The target is a DUF1476 domain-containing protein from Rhodospirillales.

Target sequence: MGGFDEREKAFEAKYHLDEELAFKIGVRRAKLLGLWVAEQLGLSGEAGVVYARKAVEADLGDSAHVGLLAKLRTDLLAGGKDAAVGRLADEFHRLEAEARGQIVAEVTAGKQAIPPE

Starting minibinder sequence: SREELKEKIEPLLLHLAYLIHVLRKASNSPEFKEIIEEALELIRKFSDALDELIANDSSEESYEELIRQLKRVIREVRRAVREARSQ

Folding the sequences together gives this model.
Amino acid sequence: MGGFDEREKAFEAKYHLDEELAFKIGVRRAKLLGLWVAEQLGLSGEAGVVYARKAVEADLGDSAHVGLLAKLRTDLLAGGKDAAVGRLADEFHRLEAEARGQIVAEVTAGKQAIPPE
Amino acid sequence: SREELKEKIEPLLLHLAYLIHVLRKASNSPEFKEIIEEALELIRKFSDALDELIANDSSEESYEELIRQLKRVIREVRRAVREARSQ
């Protein structure tokens, strides 16, 4: 009987999938926050998409999200959007659930599949 | 189609970003730090290249070439992750 070995392998596979999933959710949250800030700044369409991508890039390699939040605060202040600066932390926390929902739906629909090498 | 090819690029970029995250956690050696910095810059370059392809209404072949290049970089970083874990 290989139930113990299969459970151990399933746990390891699930752990690695959960780790990558958690990473993807974090990146999606940064994208969504970037899009929210772009909206506050009056950026729409492609300009908003580009802005959100730059926000994601500012968050890469920074587990404390210092680069992301500093960029977004600076841009909002430069745009005269002081009220939005005050909402930034709340939006950052609120967007985790939305990011999770989007990533899970995309994985379920096969849109997050990585083509084999 | 071009739309299907466009949809494949973001997941590949995200996977590359994940591998860089894993590599950083696996080792602090100067060799891997250089690979990490180069790969992060490549993510920015691939993102810019995608925007250019979209803006120029480029051919399917151009998207396929970008995907091939991205997959090549993913393989290189994946090898670095394996090497870091074996140390």
């Amino acid at each position: 009987m290989g139930g113990f070995d299969e459970r151990e392998k399933a746990f390891e596979a699930k752990y690695h999938l959960d780790e990558e999933l958690a990473f993807k959710i974090g990146v999606r949250r940064a994208k969504l926050l970037g899009l929210w800030v772009a909206e506050q700044l009056g950026l729409s369409g492609e300009a908003g998409v580009v802005y959100a991508r730059k926000a994601v890039e500012a968050d890469l390699g920074d587990s404390a999200h210092v680069g992301l939040l500093a960029k977004l605060r600076t841009d909002l202040l430069a745009g005269g959007k002081d009220a939005a600066v005050g909402r930034l932390a709340d939006e950052f926390h609120r967007l985790e659930a939305e990011a999770r929902g989007q990533i899970v739906a995309e994985v379920t629909a096969g849109k997050q599949a990585i083509p084999p090498e | 189609s071009r739309e299907e090819l466009k949809e494949k690029i973001e997941p590949l970029l995200l996977h590359l970003a994940y591998l860089i995250h894993v590599l950083r956690k696996a080792s602090n050696s100067p060799e891997f730090k250089e690979i990490i910095e180069e790969a992060l810059e490549l993510i920015r370059k691939f993102s810019d290249a995608l925007d250019e392809l979209i803006a120029n209404d480029s051919s399917e072949e151009s998207y396929e070439e970008l995907i091939r290049q991205l997959k090549r970089v993913i393989r290189e970083v994946r090898r670095a992750v394996r090497e870091a874990r074996s140390q």

All structures and effects described here are computed predictions, and real binding may differ.

Problem: The template, meaning the best binder so far, is initially the starting design. L40A with R44Y, both in its second helix: keep or toss, going by predicted binding?

Solution: Either, since predicted binding is about the same, and the template stays. Alanine gives up Leu40's packing against target Leu60. Where Arg44 only grazes target Glu57, tyrosine packs against it and hydrogen bonds to its backbone. Loss and gain may cancel.

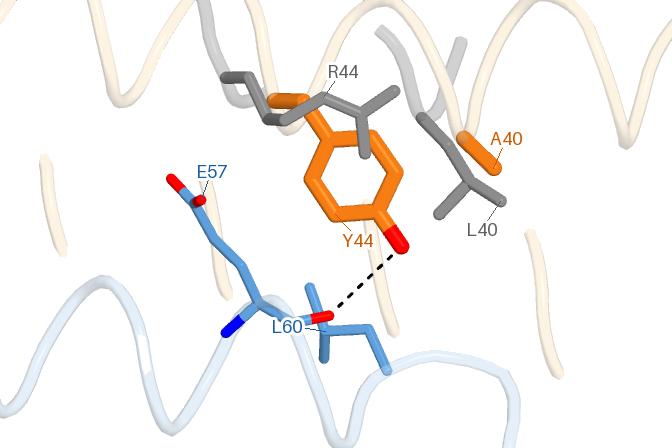
R44Y and L40A near target Glu57 and Leu60, with old side chains gray, new ones orange and target residues blue. The close-ups each come from a single predicted structure, whose polar contacts are dashed; the text counts only contacts that most of the models share.

Problem: Is the H15D and R44K variant predicted to strengthen or weaken binding?

Solution: Neither, so the template stands. In the first helix, His15 hydrogen bonds to target Glu20 and rests against target Ile114, while aspartate holds no lasting contact. Lys44, like arginine, just brushes target Glu57. The lost contacts apparently cost little here.

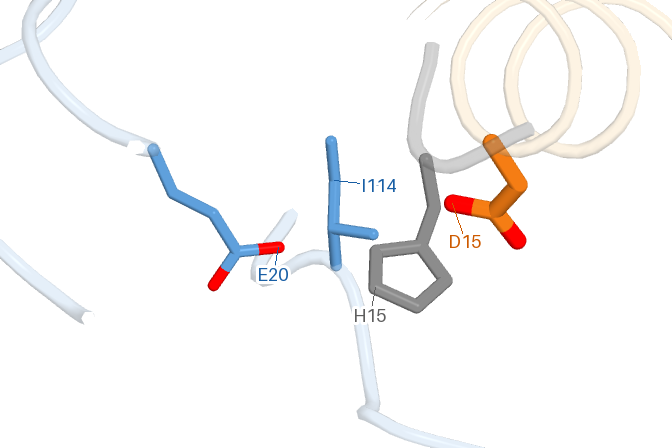
H15D with target Glu20 and Ile114.

Problem: Would Y18P with D51N be a predicted gain or loss for binding?

Solution: A large loss, and both are dropped. In the template, Tyr18 lies against target Glu20 and Phe23, and Asp51 forms a salt bridge with target Arg53. The variant cannot be placed on the target with confidence. Proline removes the aromatic ring and disrupts helical hydrogen bonding, making it the likelier cause.

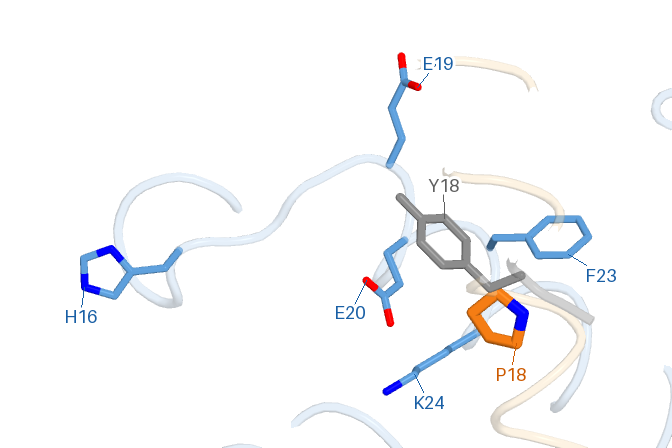
Y18P with target His16, Glu19, Glu20, Phe23 and Lys24.

Problem: Do P11E and L40F leave predicted binding better or worse than the template's?

Solution: Neither; it looks about equal, and the template stays. Binder position 11 skims the target's C-terminal tail with either side chain. Phe40 keeps leucine's contact with target Leu60 and also reaches Gly61. Meanwhile binder Glu10 trades its salt bridge to target Lys31 for one to Arg53, and some packing elsewhere disappears, perhaps offsetting the larger ring.

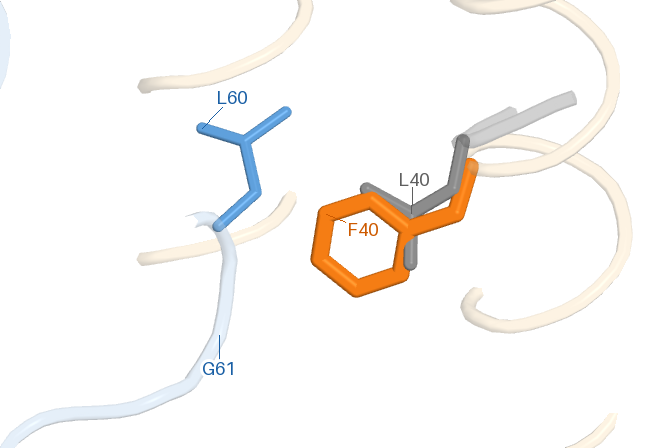
L40F with target Leu60 and Gly61.

Problem: Can L14D with K25Y, both in the first helix, be expected to benefit engagement of the target?

Solution: No, the pair is predicted to be inconsequential and is set aside. Aspartate loses most of Leu14's packing on target Phe23, Lys24 and Val27, and tyrosine loses Lys25's salt bridge to target Glu19. Binder His21 picks up a hydrogen bond to that glutamate, but this hardly explains such tolerance.

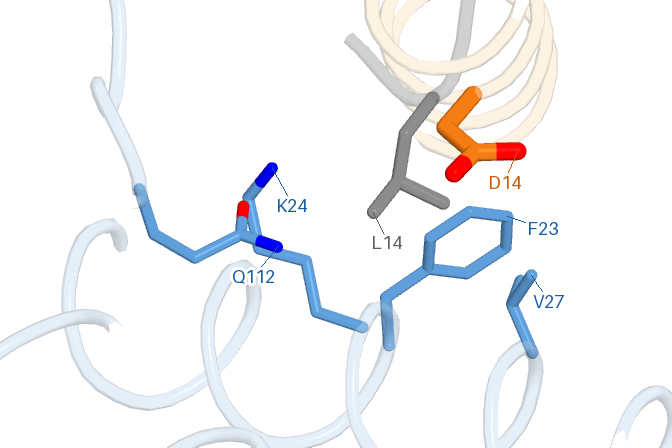
L14D with target Phe23, Lys24, Val27 and Gln112.

Problem: H15I with S47W: keep or toss, on predicted binding?

Solution: Toss; predicted binding worsens. Isoleucine loses His15's contacts with target Glu20 and Ile114. Tryptophan, in the second helix, presses against target Arg53 and Glu57, which serine scarcely reaches. The binder shifts, losing Glu10's salt bridge and part of Leu14's packing, so the bulky ring may be displacing it.

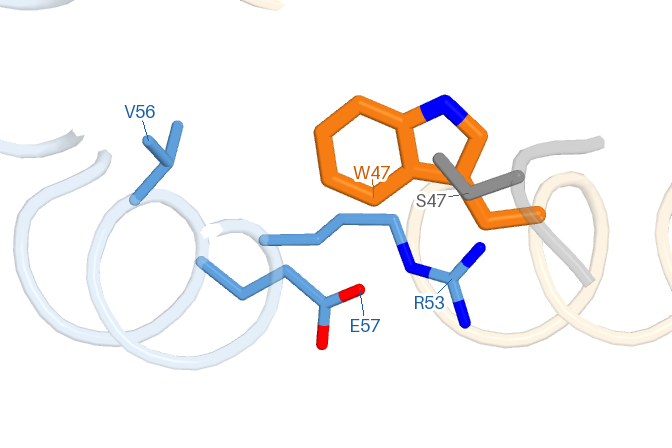
S47W with target Arg53, Val56 and Glu57.

Problem: Are L40F and D51N together predicted to strengthen or weaken binding?

Solution: To strengthen it, and this variant becomes the template. Phe40 covers target Leu60, as leucine does. Asn51 replaces the salt bridge to target Arg53 with a hydrogen bond and adds packing on target Val50, a nonpolar neighbor that may prefer an uncharged amide. Binder Leu12 also meets target Ile114. Neither substitution is tested alone, so the credit is shared.

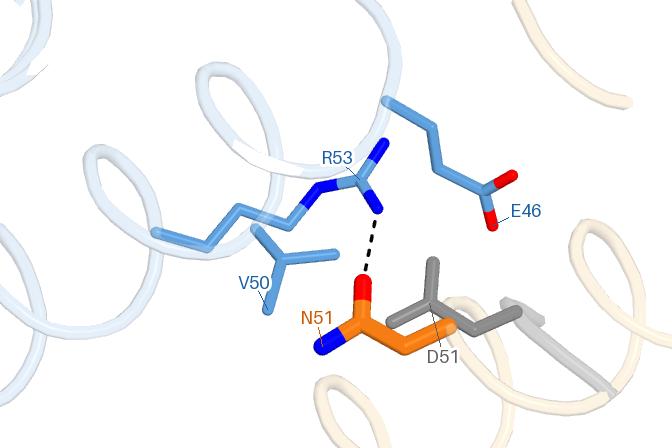
D51N with target Glu46, Val50 and Arg53.

Problem: Would N51D with R78V be a gain or a loss for predicted binding?

Solution: A loss, so the template keeps Asn51 and Arg78. Aspartate forms salt bridges with target Arg53 and Lys54 but leaves Val50. In the third helix, valine loses Arg78's light touch along the target's tail, and binder residues 11 and 12 also let go of the tail. Extra salt bridges evidently do not guarantee a better design.

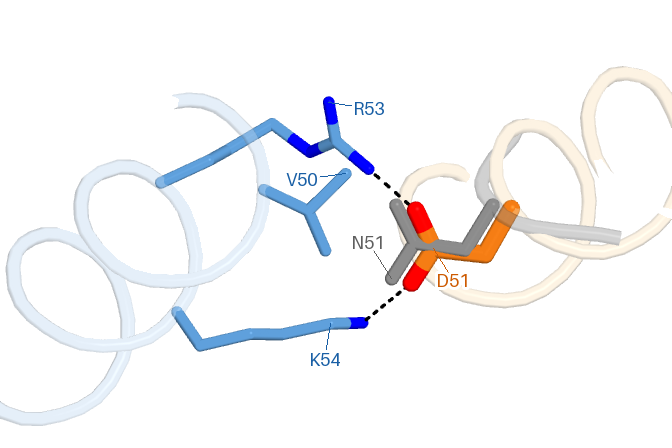
N51D with target Val50, Arg53 and Lys54, the old binder overlaid on the new pose.

Problem: Do E10V and K71Y leave the binder better or worse off in predicted binding?

Solution: Much worse, and both are discarded. Valine cannot make Glu10's salt bridge to target Lys31. Lys71 in the third helix lies against target Pro115, whereas tyrosine only grazes Pro115 and Pro116. Binder residues 11, 12 and 75 lose tail contacts too, suggesting that a charge anchor and the hold on the tail weaken together.

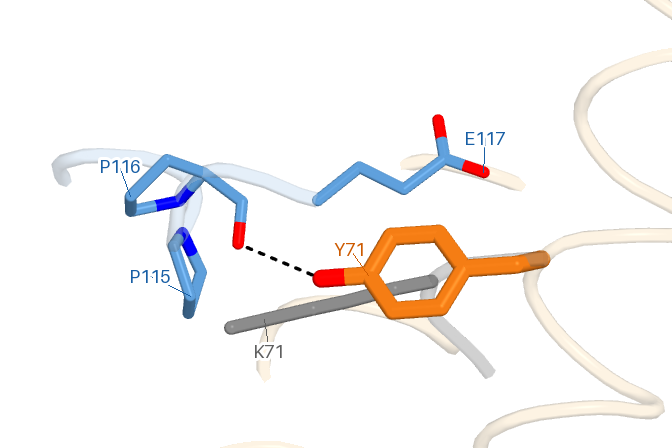
K71Y with target Pro115, Pro116 and Glu117.

Problem: Can Y18H with D48Q be regarded as beneficial for predicted engagement?

Solution: No, the prediction is strongly detrimental, and the template stays. Tyr18 spans target Glu19, Glu20 and Phe23, while Asp48 in the second helix pairs with target Lys54. No reliable arrangement emerges for the variant. Histidine's smaller, more polar ring may cover that patch poorly, and neutral glutamine cannot form a salt bridge.

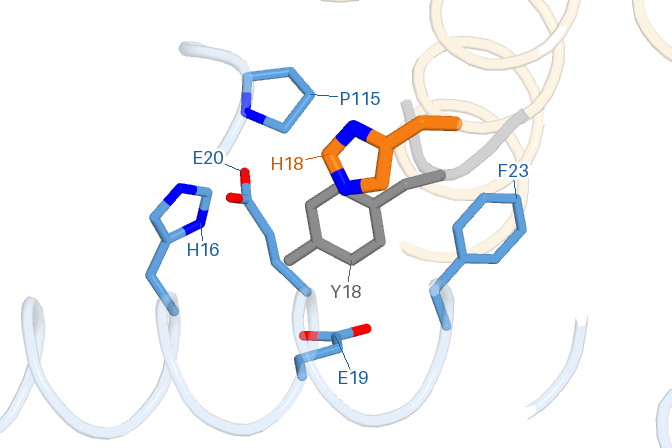
Y18H with target His16, Glu19, Glu20, Phe23 and Pro115.

Problem: H15L with Y18F: does predicted binding say keep or toss?

Solution: Toss; it worsens sharply. Leucine loses His15's contacts with target Glu20 and Ile114. Phe18 still packs on target Glu20 and Phe23, exchanging Glu19 for His16, while binder Glu10's salt bridge and some tail contacts vanish. Both substitutions remove hydrogen-bonding groups, and either could be responsible.

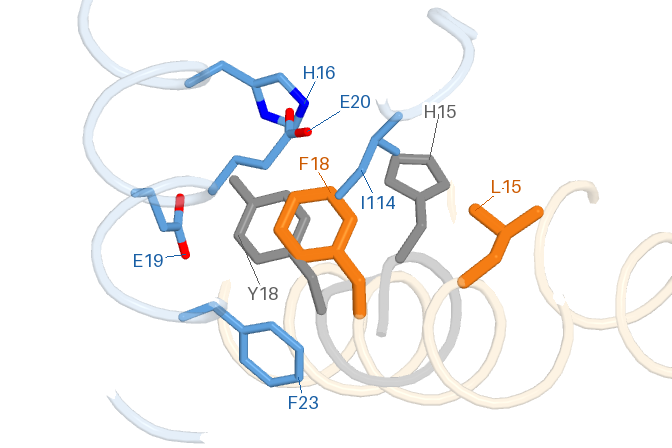
Y18F and H15L with target His16, Glu19, Glu20, Phe23 and Ile114.

Problem: Is the H15N and I54V variant predicted to bind more strongly or more weakly?

Solution: More strongly, and it becomes the template. Asn15 gives up histidine's bond to target Glu20 but keeps Ile114 and hydrogen bonds to target Lys24 and the backbone of Gln112 and Ala113. Its amide, both donor and acceptor, plausibly ties the target's helix and tail together. Val54 in the second helix settles against target Glu46, which isoleucine hardly touches, and may also contribute.

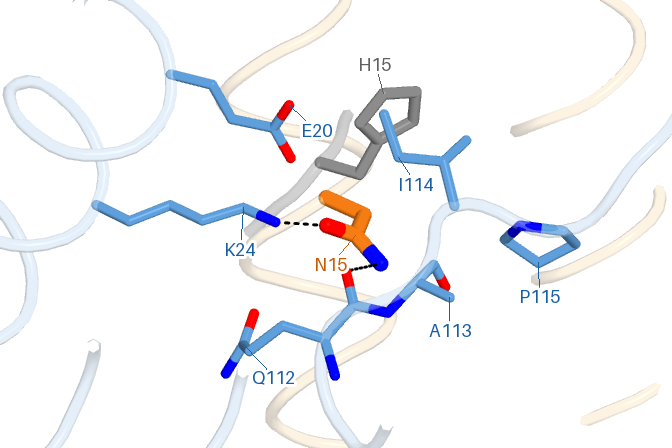
H15N with target Glu20, Lys24, Gln112, Ala113, Ile114 and Pro115.

Problem: Would K6R with V54H be a predicted gain or loss?

Solution: Neither one, and the template is unchanged. In the first helix, arginine preserves Lys6's salt bridge to target Glu46, though it sits near the likewise positive target Arg53. His54 packs on that same glutamate as valine does, so little changes.

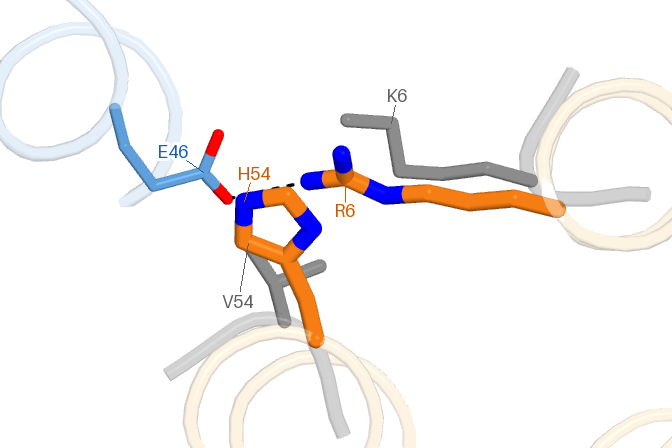
K6R and V54H with target Glu46.

Problem: Do S47A and K71Q leave predicted binding better or worse?

Solution: Worse, so neither is retained. Ser47 now hydrogen bonds to target Glu57, which alanine, lacking a hydroxyl, can only brush. Glutamine loses Lys71's faint contact with target Pro115. The missing hydrogen bond is the more obvious explanation, though the effects are not separated.

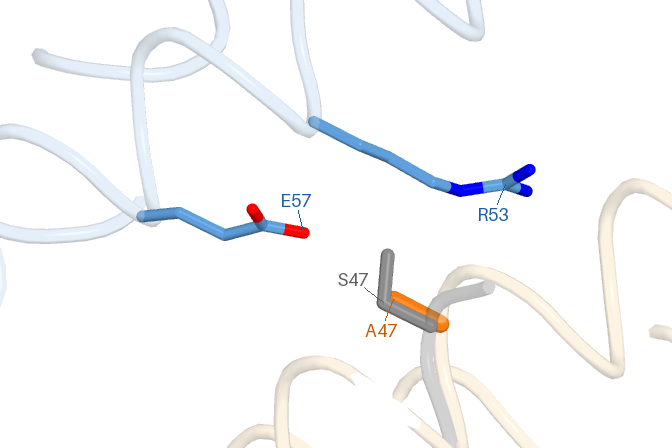
S47A with target Arg53 and Glu57.

Problem: Can E10D with N15D be expected to benefit engagement?

Solution: No, the pair is predicted to be detrimental and is dropped. Glu10 bridges target Lys31 and Arg53, but the shorter aspartate reaches only Arg53. Asp15 pairs with target Lys24 and bonds to Gln112, yet loses asparagine's contacts with Ala113 and Ile114 and brings negative charge near target Glu20. Both reduced reach and repulsion probably matter.

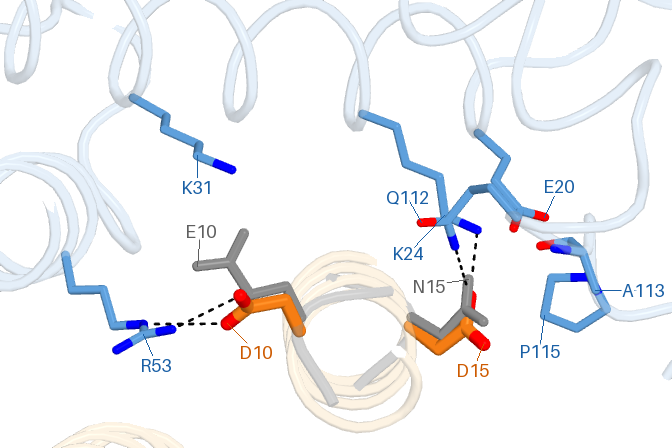
N15D and E10D with target Glu20, Lys24, Lys31, Arg53, Gln112, Ala113 and Pro115.

Problem: K6E with I43Y: keep or toss, as far as predicted binding goes?

Solution: Keep; predicted binding improves, giving a new template. Reversing the charge at binder position 6 moves its salt bridge from target Glu46 to Arg53. In the second helix, Tyr43 retains isoleucine's packing on target Leu60 and extends to Glu57. Better charge matching, broader coverage or both could account for the gain.

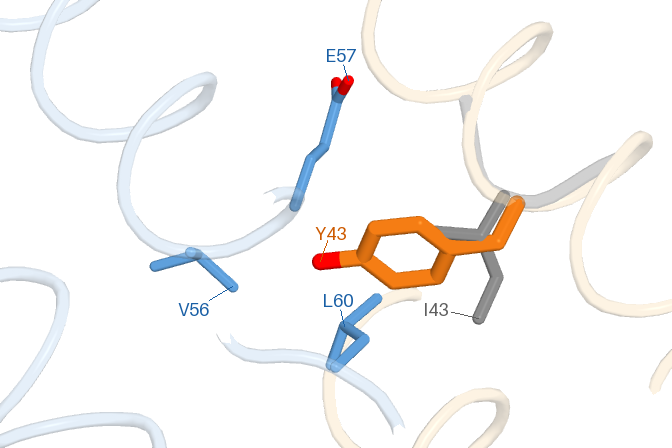
I43Y with target Val56, Glu57 and Leu60.

Problem: Are P11Y and V73A predicted to strengthen or weaken binding?

Solution: Neither, and the template stands. Tyr11 packs on target Glu106, Lys111 and Gln112, where proline makes only glancing contact. However, binder Asn15 loses its bond to target Ala113, and binder Tyr18 and Leu19 leave target Ile114, so one hold on the tail seems to replace another. Binder position 73 has no lasting target contact either way.

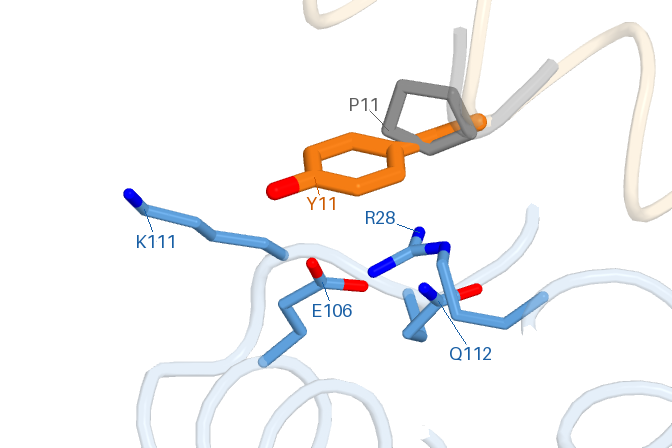
P11Y with target Arg28, Glu106, Lys111 and Gln112.

Problem: Would K45R with L70I be a gain or a loss in the prediction?

Solution: Neither one, so the template stays. These conservative substitutions, in the second and third helices, preserve charge and hydrophobicity, and neither position holds a contact with the target before or after.

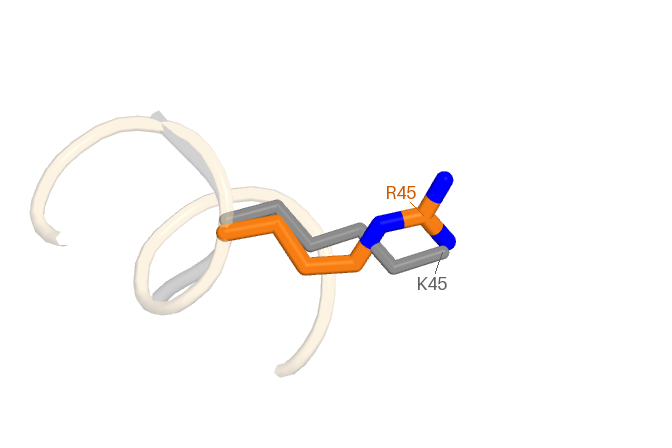
K45R, with no target residue near enough to draw.

Problem: Do R78K and R85M, both in the third helix, leave predicted binding better or worse?

Solution: Neither; it looks about equal, and they are not adopted. Lysine keeps Arg78's packing on target Ile114 and its hydrogen bond to the Pro115 backbone, losing only Glu117. Methionine gives up Arg85's marginal contact with target His16. A long, positive side chain seems sufficient at position 78.

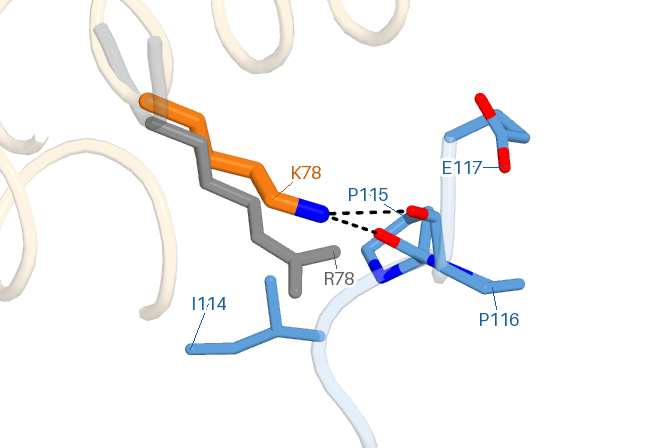
R78K with target Ile114, Pro115, Pro116 and Glu117.

The best design carries K6E, H15N, L40F, I43Y, D51N and I54V. It is predicted to bind far better than the start, with a confidently modelled interface.

Final sequence: SREELEEKIEPLLLNLAYLIHVLRKASNSPEFKEIIEEAFELYRKFSDALNELVANDSSEESYEELIRQLKRVIREVRRAVREARSQ

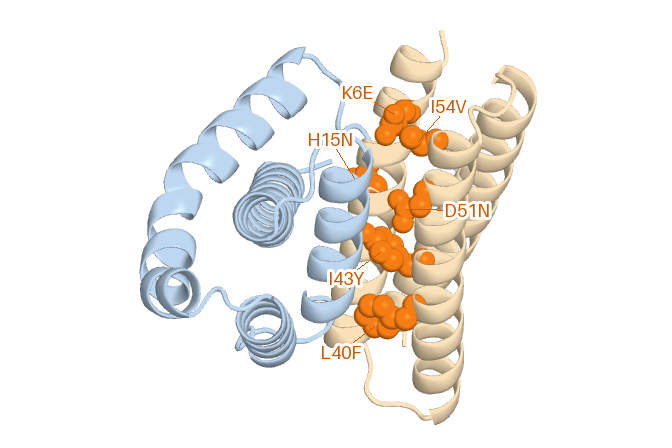
The final complex, target pale blue and binder pale orange, with side chains that differ from the start as orange spheres.

Because substitutions come in pairs, preferences at single positions are inferences. On the binder's first helix, the predictions favor tyrosine at 18 against target Glu20 and Phe23, and asparagine at 15 linking target Lys24 to the tail backbone. They also favor glutamates at 6 and 10 facing target Arg53, with the latter long enough to reach Lys31.

On the second helix, they favor aromatic side chains at 40 and 43 over target Leu60, a small hydroxyl at 47 for target Glu57, and a neutral amide at 51 beside target Val50 and Arg53. Valine or histidine serves at 54. On the third, long basic side chains at 71 and 78 suit the target's tail.

The predictions argue against replacing Tyr18, shortening or neutralizing Glu10, placing hydrophobic residues at 15 or aspartate in place of Asn15, and either crowding position 47 or removing its hydroxyl. New contacts appear most useful when the existing hold on the target's helices and tail survives.